# Designing a nanobody against PilT

The target is the twitching motility protein PilT from the Terrabacteria group, possibly a single domain of it.

Target sequence: MSSYIVDTSVVIQRLIRDTQTEHARALFSGLVDDDGLIVPEFCLLECTNVLWKQVRFQGMTSTTADLLINDLTNLPLTVYSAAEFLRRGLKIGLAHQLAIYDSVYIALAESLGYPLITVDEHQSKAALAEGIPLKSLSDFKSLS

Starting nanobody, numbered sequentially along the chain: EVQLVESGGGLVQAGGSLRLSCVASGITVRDHPLAWYRQPPGNERDWVATINKDGTIYADSVKGRFTVSRDNAKNTLYLQMNSLEPEDTATYYCWDFKNRIWGQGTLVTVSS

This is the structural model for those sequences.
Amino acid sequence: MSSYIVDTSVVIQRLIRDTQTEHARALFSGLVDDDGLIVPEFCLLECTNVLWKQVRFQGMTSTTADLLINDLTNLPLTVYSAAEFLRRGLKIGLAHQLAIYDSVYIALAESLGYPLITVDEHQSKAALAEGIPLKSLSDFKSLS
Amino acid sequence: EVQLVESGGGLVQAGGSLRLSCVASGITVRDHPLAWYRQPPGNERDWVATINKDGTIYADSVKGRFTVSRDNAKNTLYLQMNSLEPEDTATYYCWDFKNRIWGQGTLVTVSS
């Protein structure tokens, strides 16, 4: 049994077709049993805000955004509260000049002992410095 | 006080096997996410494997050759290394994610 902590950019690759969508689909398809990828609860808000921006600034229809919210709520995600990671997230963010929204993913990975998947180089460097294993999204490929 | 003490390192020929131990005190290995890392000579520490409450996770470079296990009665984490290659030469460290504690390390040298 294996799972991973994923950031908003990985979840968005699954929701909105982009350059790494096939890797994100392979990642989600590789989950077994009742596994879910691990996120802090604000990840869902961030994903929703991306959809809001797509409608307001990028030409997405509100009907399409509504369908994608349904998709988001049906993804196999295991959601954790961010509240208990605020102090540690702040320490990490100050140490690495990293936004708190990015630092909390590292604090969560630290607490649970799971690898982090992210496409952000700055977040990746901070995670490695804090002793957090990384997996590249490109490592996940469709077998079919 | 949390302490992690690695042992079992040594010189081994390529293709050989070796078992490392990490004895913990101040924590319970059953309840804590722990990892093995290694630092090859002149390089940064690389993640090897993690064990947590849900199971084990391995780096691709060691999957199928290395196995992590624990003995809760002895409060010890193990790394069984099979089919060793010269690239596996490194100082191996046990890591406690929650307390951010490294052990002192144990050297593994794989000769060709």

All structures and binding outcomes here are computed rather than measured.

## The binding loops around target Gly113

The first mutant is T50Q/T56P/F97I. In the nanobody's CDR2, Thr50 rests against target Gly113 and Thr56 grazes Met1 and Ser2; in CDR3, Phe97 packs against target Glu110, Gly113, Ile132 and Pro133. Predicted binding is much weaker, and no reliable pose emerges. Losing the broad aromatic contact may matter, but the three replacements cannot be separated. The starting sequence remains the working design.

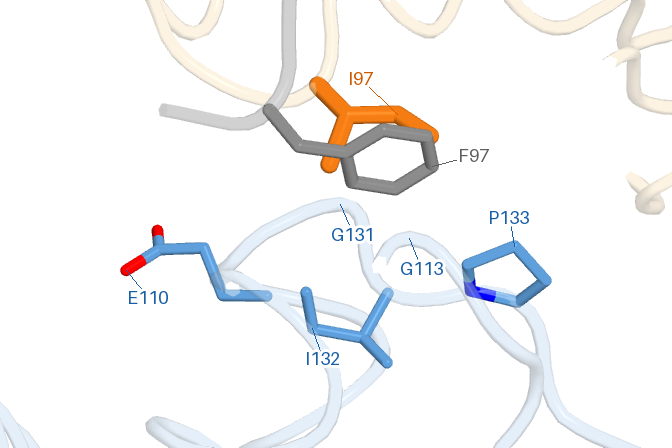
F97I beside target Glu110, Gly113, Ile132 and Pro133, with the old side chain gray, the new one orange and target residues blue. These views use one predicted model apiece and draw its polar contacts as dashes; some don't hold up in repeat predictions, and the text doesn't count them.

P33F/I57R/F97Y changes Phe97 along with CDR1's Pro33, which lies against target Leu112 and Gly113, and CDR2's Ile57, which meets target Tyr114 and Pro115. Computed binding goes down, and the mutant is set aside. Its placement is uncertain, though added bulk or a charge on a largely nonpolar patch could be responsible.

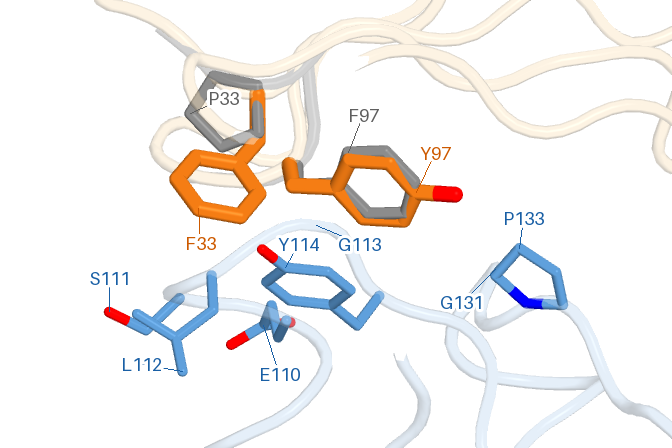
F97Y and P33F, overlaid on the earlier pose, near target Glu110, Leu112, Gly113 and Pro133.

P33S/D54S replaces Pro33 and CDR2's Asp54, which touches target Met1 and Tyr114 and hydrogen-bonds to the latter. Predicted affinity decreases, so neither serine is kept. No dependable pose is found; a looser CDR1 without its proline is one possible cause.

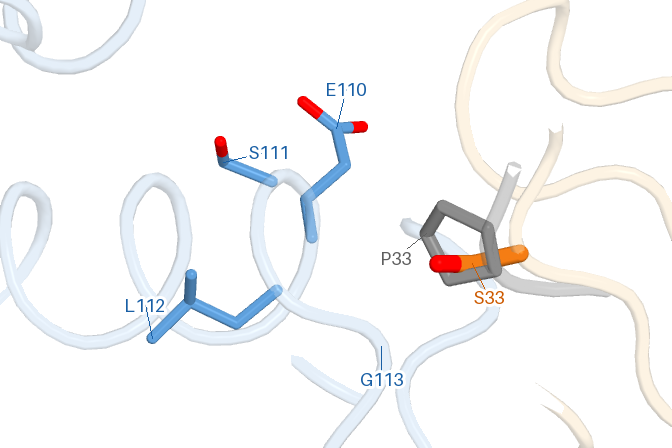
P33S near target Ser111, Leu112 and Gly113.

## Hydrogen bonds to the target backbone

W95M replaces a CDR3 tryptophan that packs against target Gly131 and hydrogen-bonds to its backbone. Computed binding goes down sharply, leaving the pose unresolved, and Trp95 stays. Methionine is hydrophobic too, but it offers neither a flat ring nor an NH donor, and both probably suit the exposed backbone of a glycine.

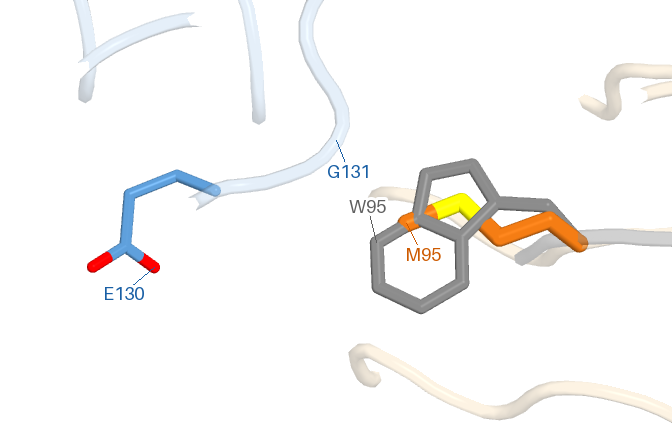
W95M, overlaid on the earlier pose, beside target Glu130 and Gly131.

N52D alters a CDR2 asparagine that hydrogen-bonds to the backbone of target Gly113 and leans on Tyr114. Predicted binding is far weaker, and the replacement is dropped. The mutant has no well-defined pose. Aspartate keeps the shape but trades a donor for a negative charge, likely a poor partner for backbone carbonyl oxygens.

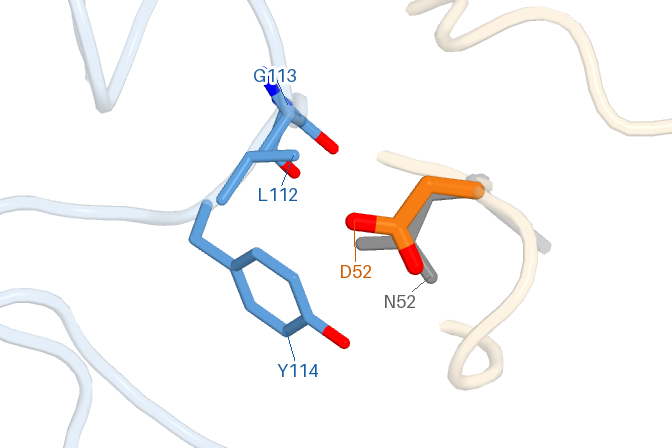
N52D, overlaid on the earlier pose, beside target Leu112, Gly113 and Tyr114.

## CDR3 and neighboring loops near the target helices

In K98Q, the residue replaced is a CDR3 lysine that only brushes target Glu110 and Ser111. Predicted affinity increases, and this mutant becomes the working design. Gln98 packs against target Ser111 and hydrogen-bonds to its backbone, so the neutral amide seems to make a closer contact than the lysine did.

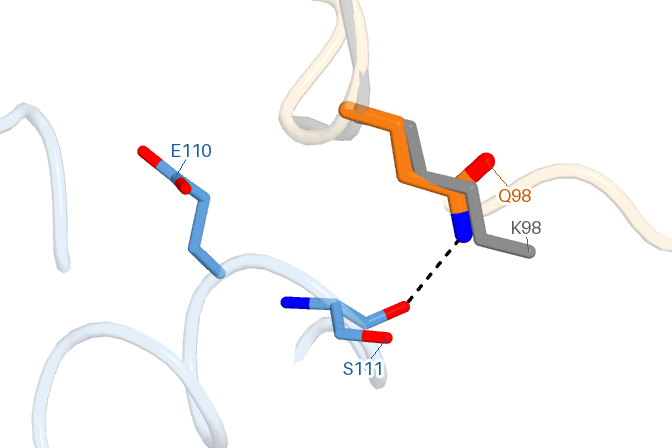
K98Q beside target Glu110 and Ser111.

F97Y/Q98L changes that glutamine together with Phe97, still seated between target Glu110, Gly113, Ile132 and Pro133. Computed binding goes down steeply, and both replacements are discarded. The complex cannot be modelled with confidence. Leucine cannot form the glutamine's side-chain hydrogen bond, and tyrosine's hydroxyl may not fit; either could contribute.

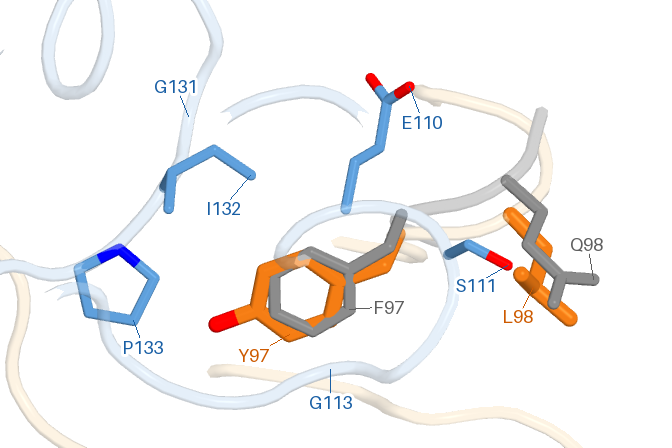
F97Y and Q98L near target Glu110, Ser111, Gly113, Ile132 and Pro133.

H32N/D54V/R100K spans all three loops. His32 has no steady contact with the target, Asp54 packs against and hydrogen-bonds to target Tyr114, and Arg100 lies against target Glu110 and the like-charged Arg88. Predicted binding is stronger, and all three replacements enter the working design.

Lys100 remains near target Arg88 but forms salt bridges with Glu110 and Glu130, plus a hydrogen bond to the Glu130 backbone. Asn32 makes no lasting contact, and Val54 only skims target Tyr114. The nanobody's Thr50 gains a hydrogen bond to the target Gly113 backbone, while Asn52 exchanges its own bond there for bonds to Tyr114 and the Leu112 backbone. Both the charge pairing and the rearranged CDR2 bonds plausibly help, but no replacement can be credited alone.

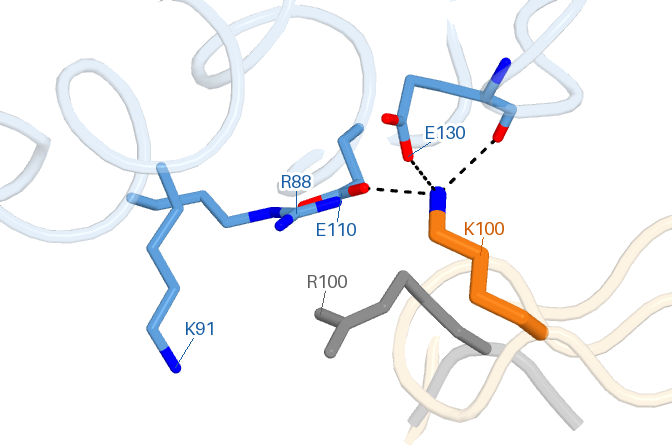
R100K among target Arg88, Lys91, Glu110 and Glu130.

F97A removes just the ring that touches target Glu110, Gly113, Ile132 and Pro133. Predicted affinity decreases greatly, with no trustworthy pose, and Phe97 is retained. This single replacement implicates the ring directly: it probably bridges two stretches of the target that a methyl group cannot span.

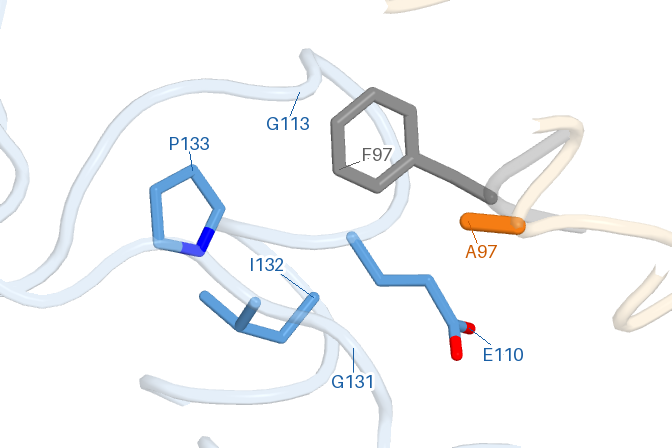
F97A, overlaid on the earlier pose, near target Glu110, Gly113, Ile132 and Pro133.

V54F/I57Q/F97S changes the same ring, along with Val54, at the edge of target Tyr114, and Ile57, now against target Met1, Tyr114 and Pro115. Computed binding goes down markedly, and the working design stands. No clear binding mode emerges, perhaps because two hydrophobic contacts become polar at once.

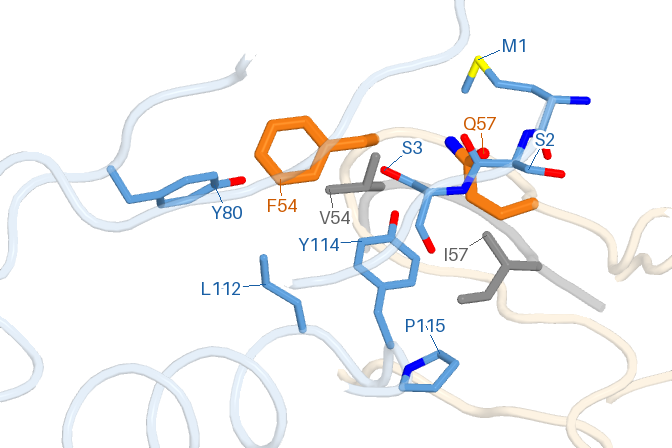
I57Q and V54F near target Met1, Leu112, Tyr114 and Pro115.

R30S/Q98R replaces CDR1's Arg30, which has no stable target contact, and Gln98, which by now only grazes target Ser111. Computed binding goes up, making this the working design. Ser30 makes no steady contact either, and Arg98 touches target Ser111 just as lightly, so the contacts do not explain the gain.

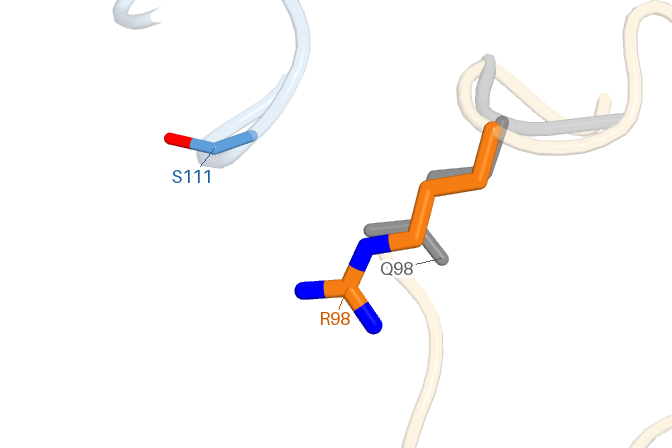
Q98R beside target Ser111.

## CDR2 near target Met1 and Tyr114

T50A/Y58D affects Thr50, which packs against target Gly113 and hydrogen-bonds to its backbone, and Tyr58, which brushes target Met1. Predicted binding is much weaker, and the mutant is not kept. Its pose is uncertain. Alanine lacks threonine's hydrogen-bonding hydroxyl, although the new charge at 58 may also contribute.

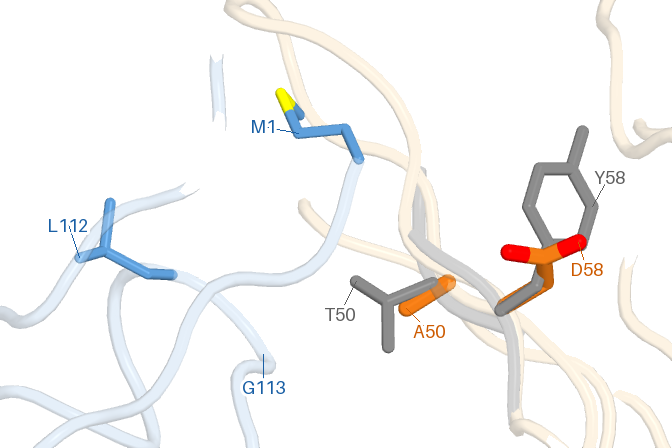
T50A and Y58D, overlaid on the earlier pose, near target Met1, Leu112 and Gly113.

In G55Y/I57Q, the original glycine lightly touches target Met1, and the isoleucine packs against Met1 and Tyr114. Predicted affinity decreases substantially, so both original residues stay. Without a reliable pose, the cause could be poorer nonpolar packing at 57 or strain in a turn that needs glycine.

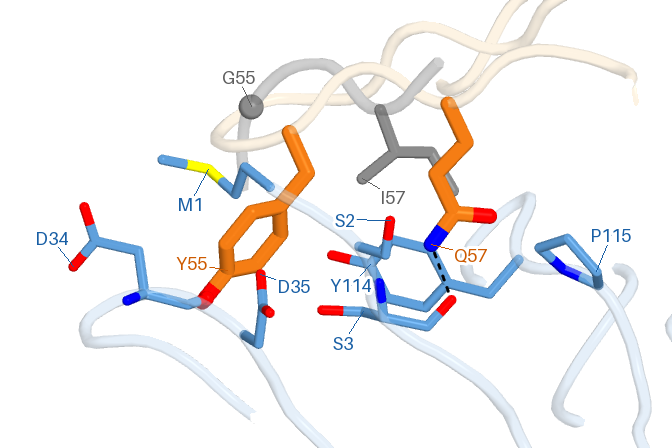
I57Q and G55Y near target Met1, Ser2, Tyr114 and Pro115.

N52D/V54Y/T56S replaces Asn52, hydrogen-bonded to target Tyr114 and the Leu112 backbone, and two residues with only glancing contacts: Val54 with target Tyr114 and Thr56 with target Met1. Computed binding goes down sharply, no pose is settled, and the working design is unchanged. N52D was very costly alone and may suffice to explain this.

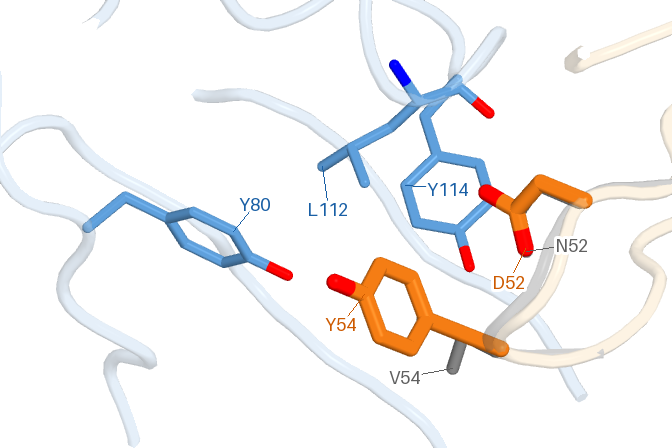
N52D and V54Y, overlaid on the earlier pose, near target Tyr80, Leu112 and Tyr114.

## Contacts across the three loops

P33R/G55A/F97M alters Pro33 against target Leu112, Gly55 near target Met1, and Phe97 in its four-residue patch. Predicted binding is far weaker, and the mutant is dropped. It cannot be placed confidently. A flexible methionine may substitute poorly for the ring, but the other replacements cloud that inference.

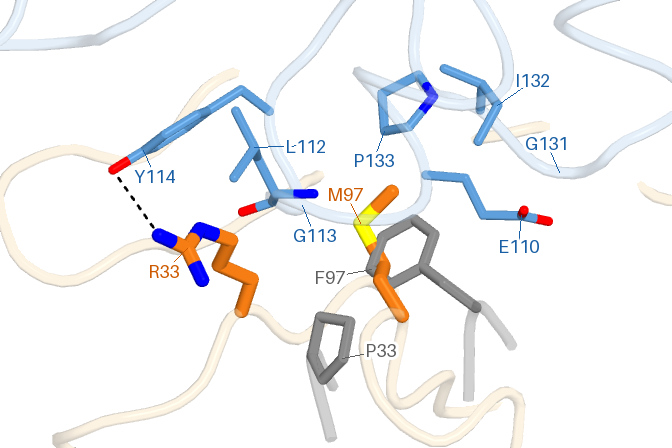
F97M and P33R near target Glu110, Leu112, Gly113, Ile132 and Pro133.

T56I/K100T changes Thr56, in faint contact with target Met1, and Lys100, paired with target Glu110 and Glu130. Predicted affinity decreases steeply, and neither replacement is carried forward. The pose is unresolved, but short, neutral threonine cannot form salt bridges, making position 100 the likelier cause.

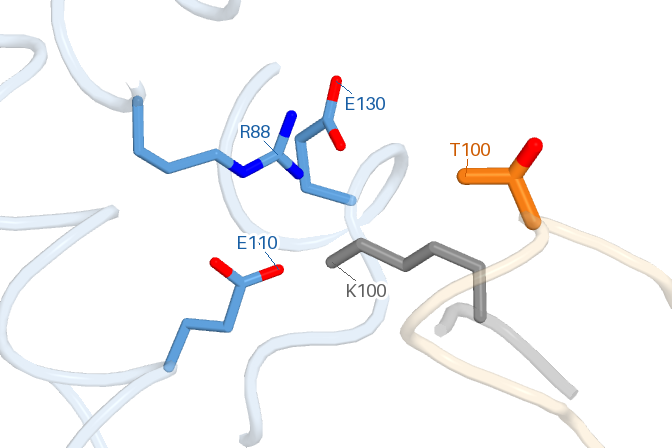
K100T near target Arg88, Glu110 and Glu130.

P33T/T50N/I57Q replaces three packing residues: Pro33 on target Leu112, Thr50 on target Gly113, where it also hydrogen-bonds, and Ile57 on target Met1 and Tyr114. Computed binding goes down a long way, and the working design holds. No convincing pose appears; the more polar side chains may cover this surface less well.

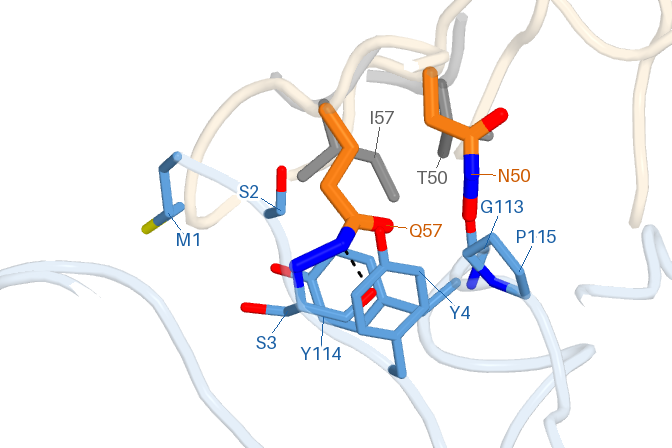
I57Q and T50N near target Met1, Gly113, Tyr114 and Pro115.

P33T/I57W again changes the proline on target Leu112 and the isoleucine on target Met1 and Tyr114. Predicted binding is much weaker, with no dependable pose, and the mutant is set aside. Tryptophan is hydrophobic but may be too large here, or the loss of proline may be responsible.

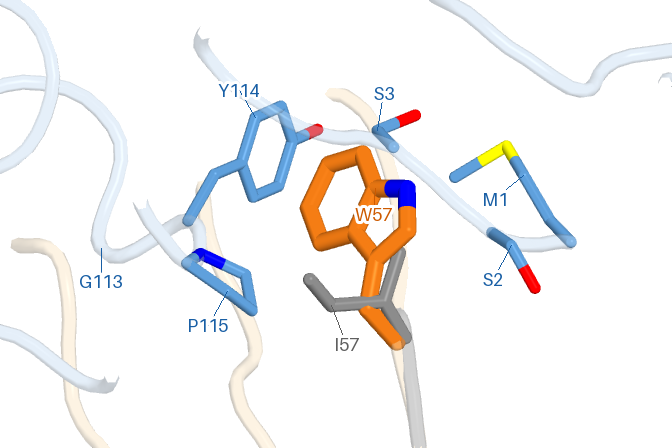
I57W, overlaid on the earlier pose, near target Met1, Gly113, Tyr114 and Pro115.

## What PilT wants from a binder

The best design carries R30S/H32N/D54V/K98R/R100K relative to the start. Its predicted binding is far stronger, and its modelled interface is moderately confident.

Best design: EVQLVESGGGLVQAGGSLRLSCVASGITVSDNPLAWYRQPPGNERDWVATINKVGTIYADSVKGRFTVSRDNAKNTLYLQMNSLEPEDTATYYCWDFRNKIWGQGTLVTVSS

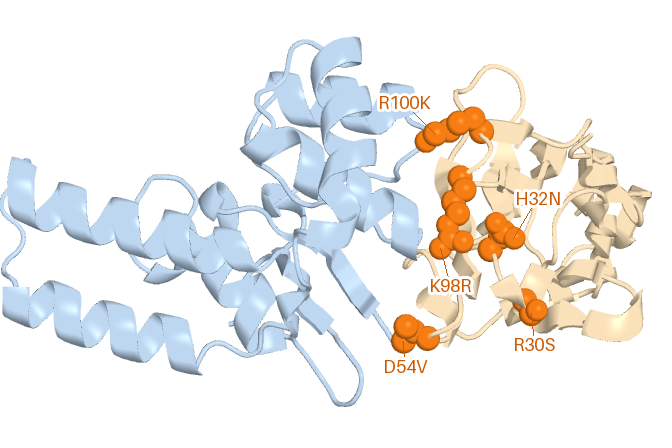
The whole final complex, with the target pale blue, the nanobody pale orange and side chains that differ from the start as orange spheres.

The predictions favor a binder that covers the target's Gly113 and Gly131 loops and hydrogen-bonds to their backbone. Single replacements give the clearest evidence for three nanobody positions: Phe97 as a ring across target Glu110, Gly113, Ile132 and Pro133; Trp95 as a ring and donor at target Gly131; and Asn52 as a neutral amide beside target Leu112 and Tyr114.

Combined replacements suggest keeping a lysine at 100 to pair with target Glu110 and Glu130, a small hydroxyl-bearing side chain at 50, and compact nonpolar residues at 33 and 57. The framework also contributes, though it is never varied: Tyr37 hydrogen-bonds to the target Gly131 backbone, Trp47 packs against target Pro115 and Pro133, Asp60 pairs with target Lys135, and Lys63 hydrogen-bonds to target Ser2.

The predictions argue against removing the ring at 95 or 97, placing a negative charge at 52, or losing the positive charge at 100. Every mutant that alters 33, 50, 57 or 97 is predicted to bind more weakly, while the computed gains come from changes at the rim, in mutants altering 30, 32, 54, 98 and 100.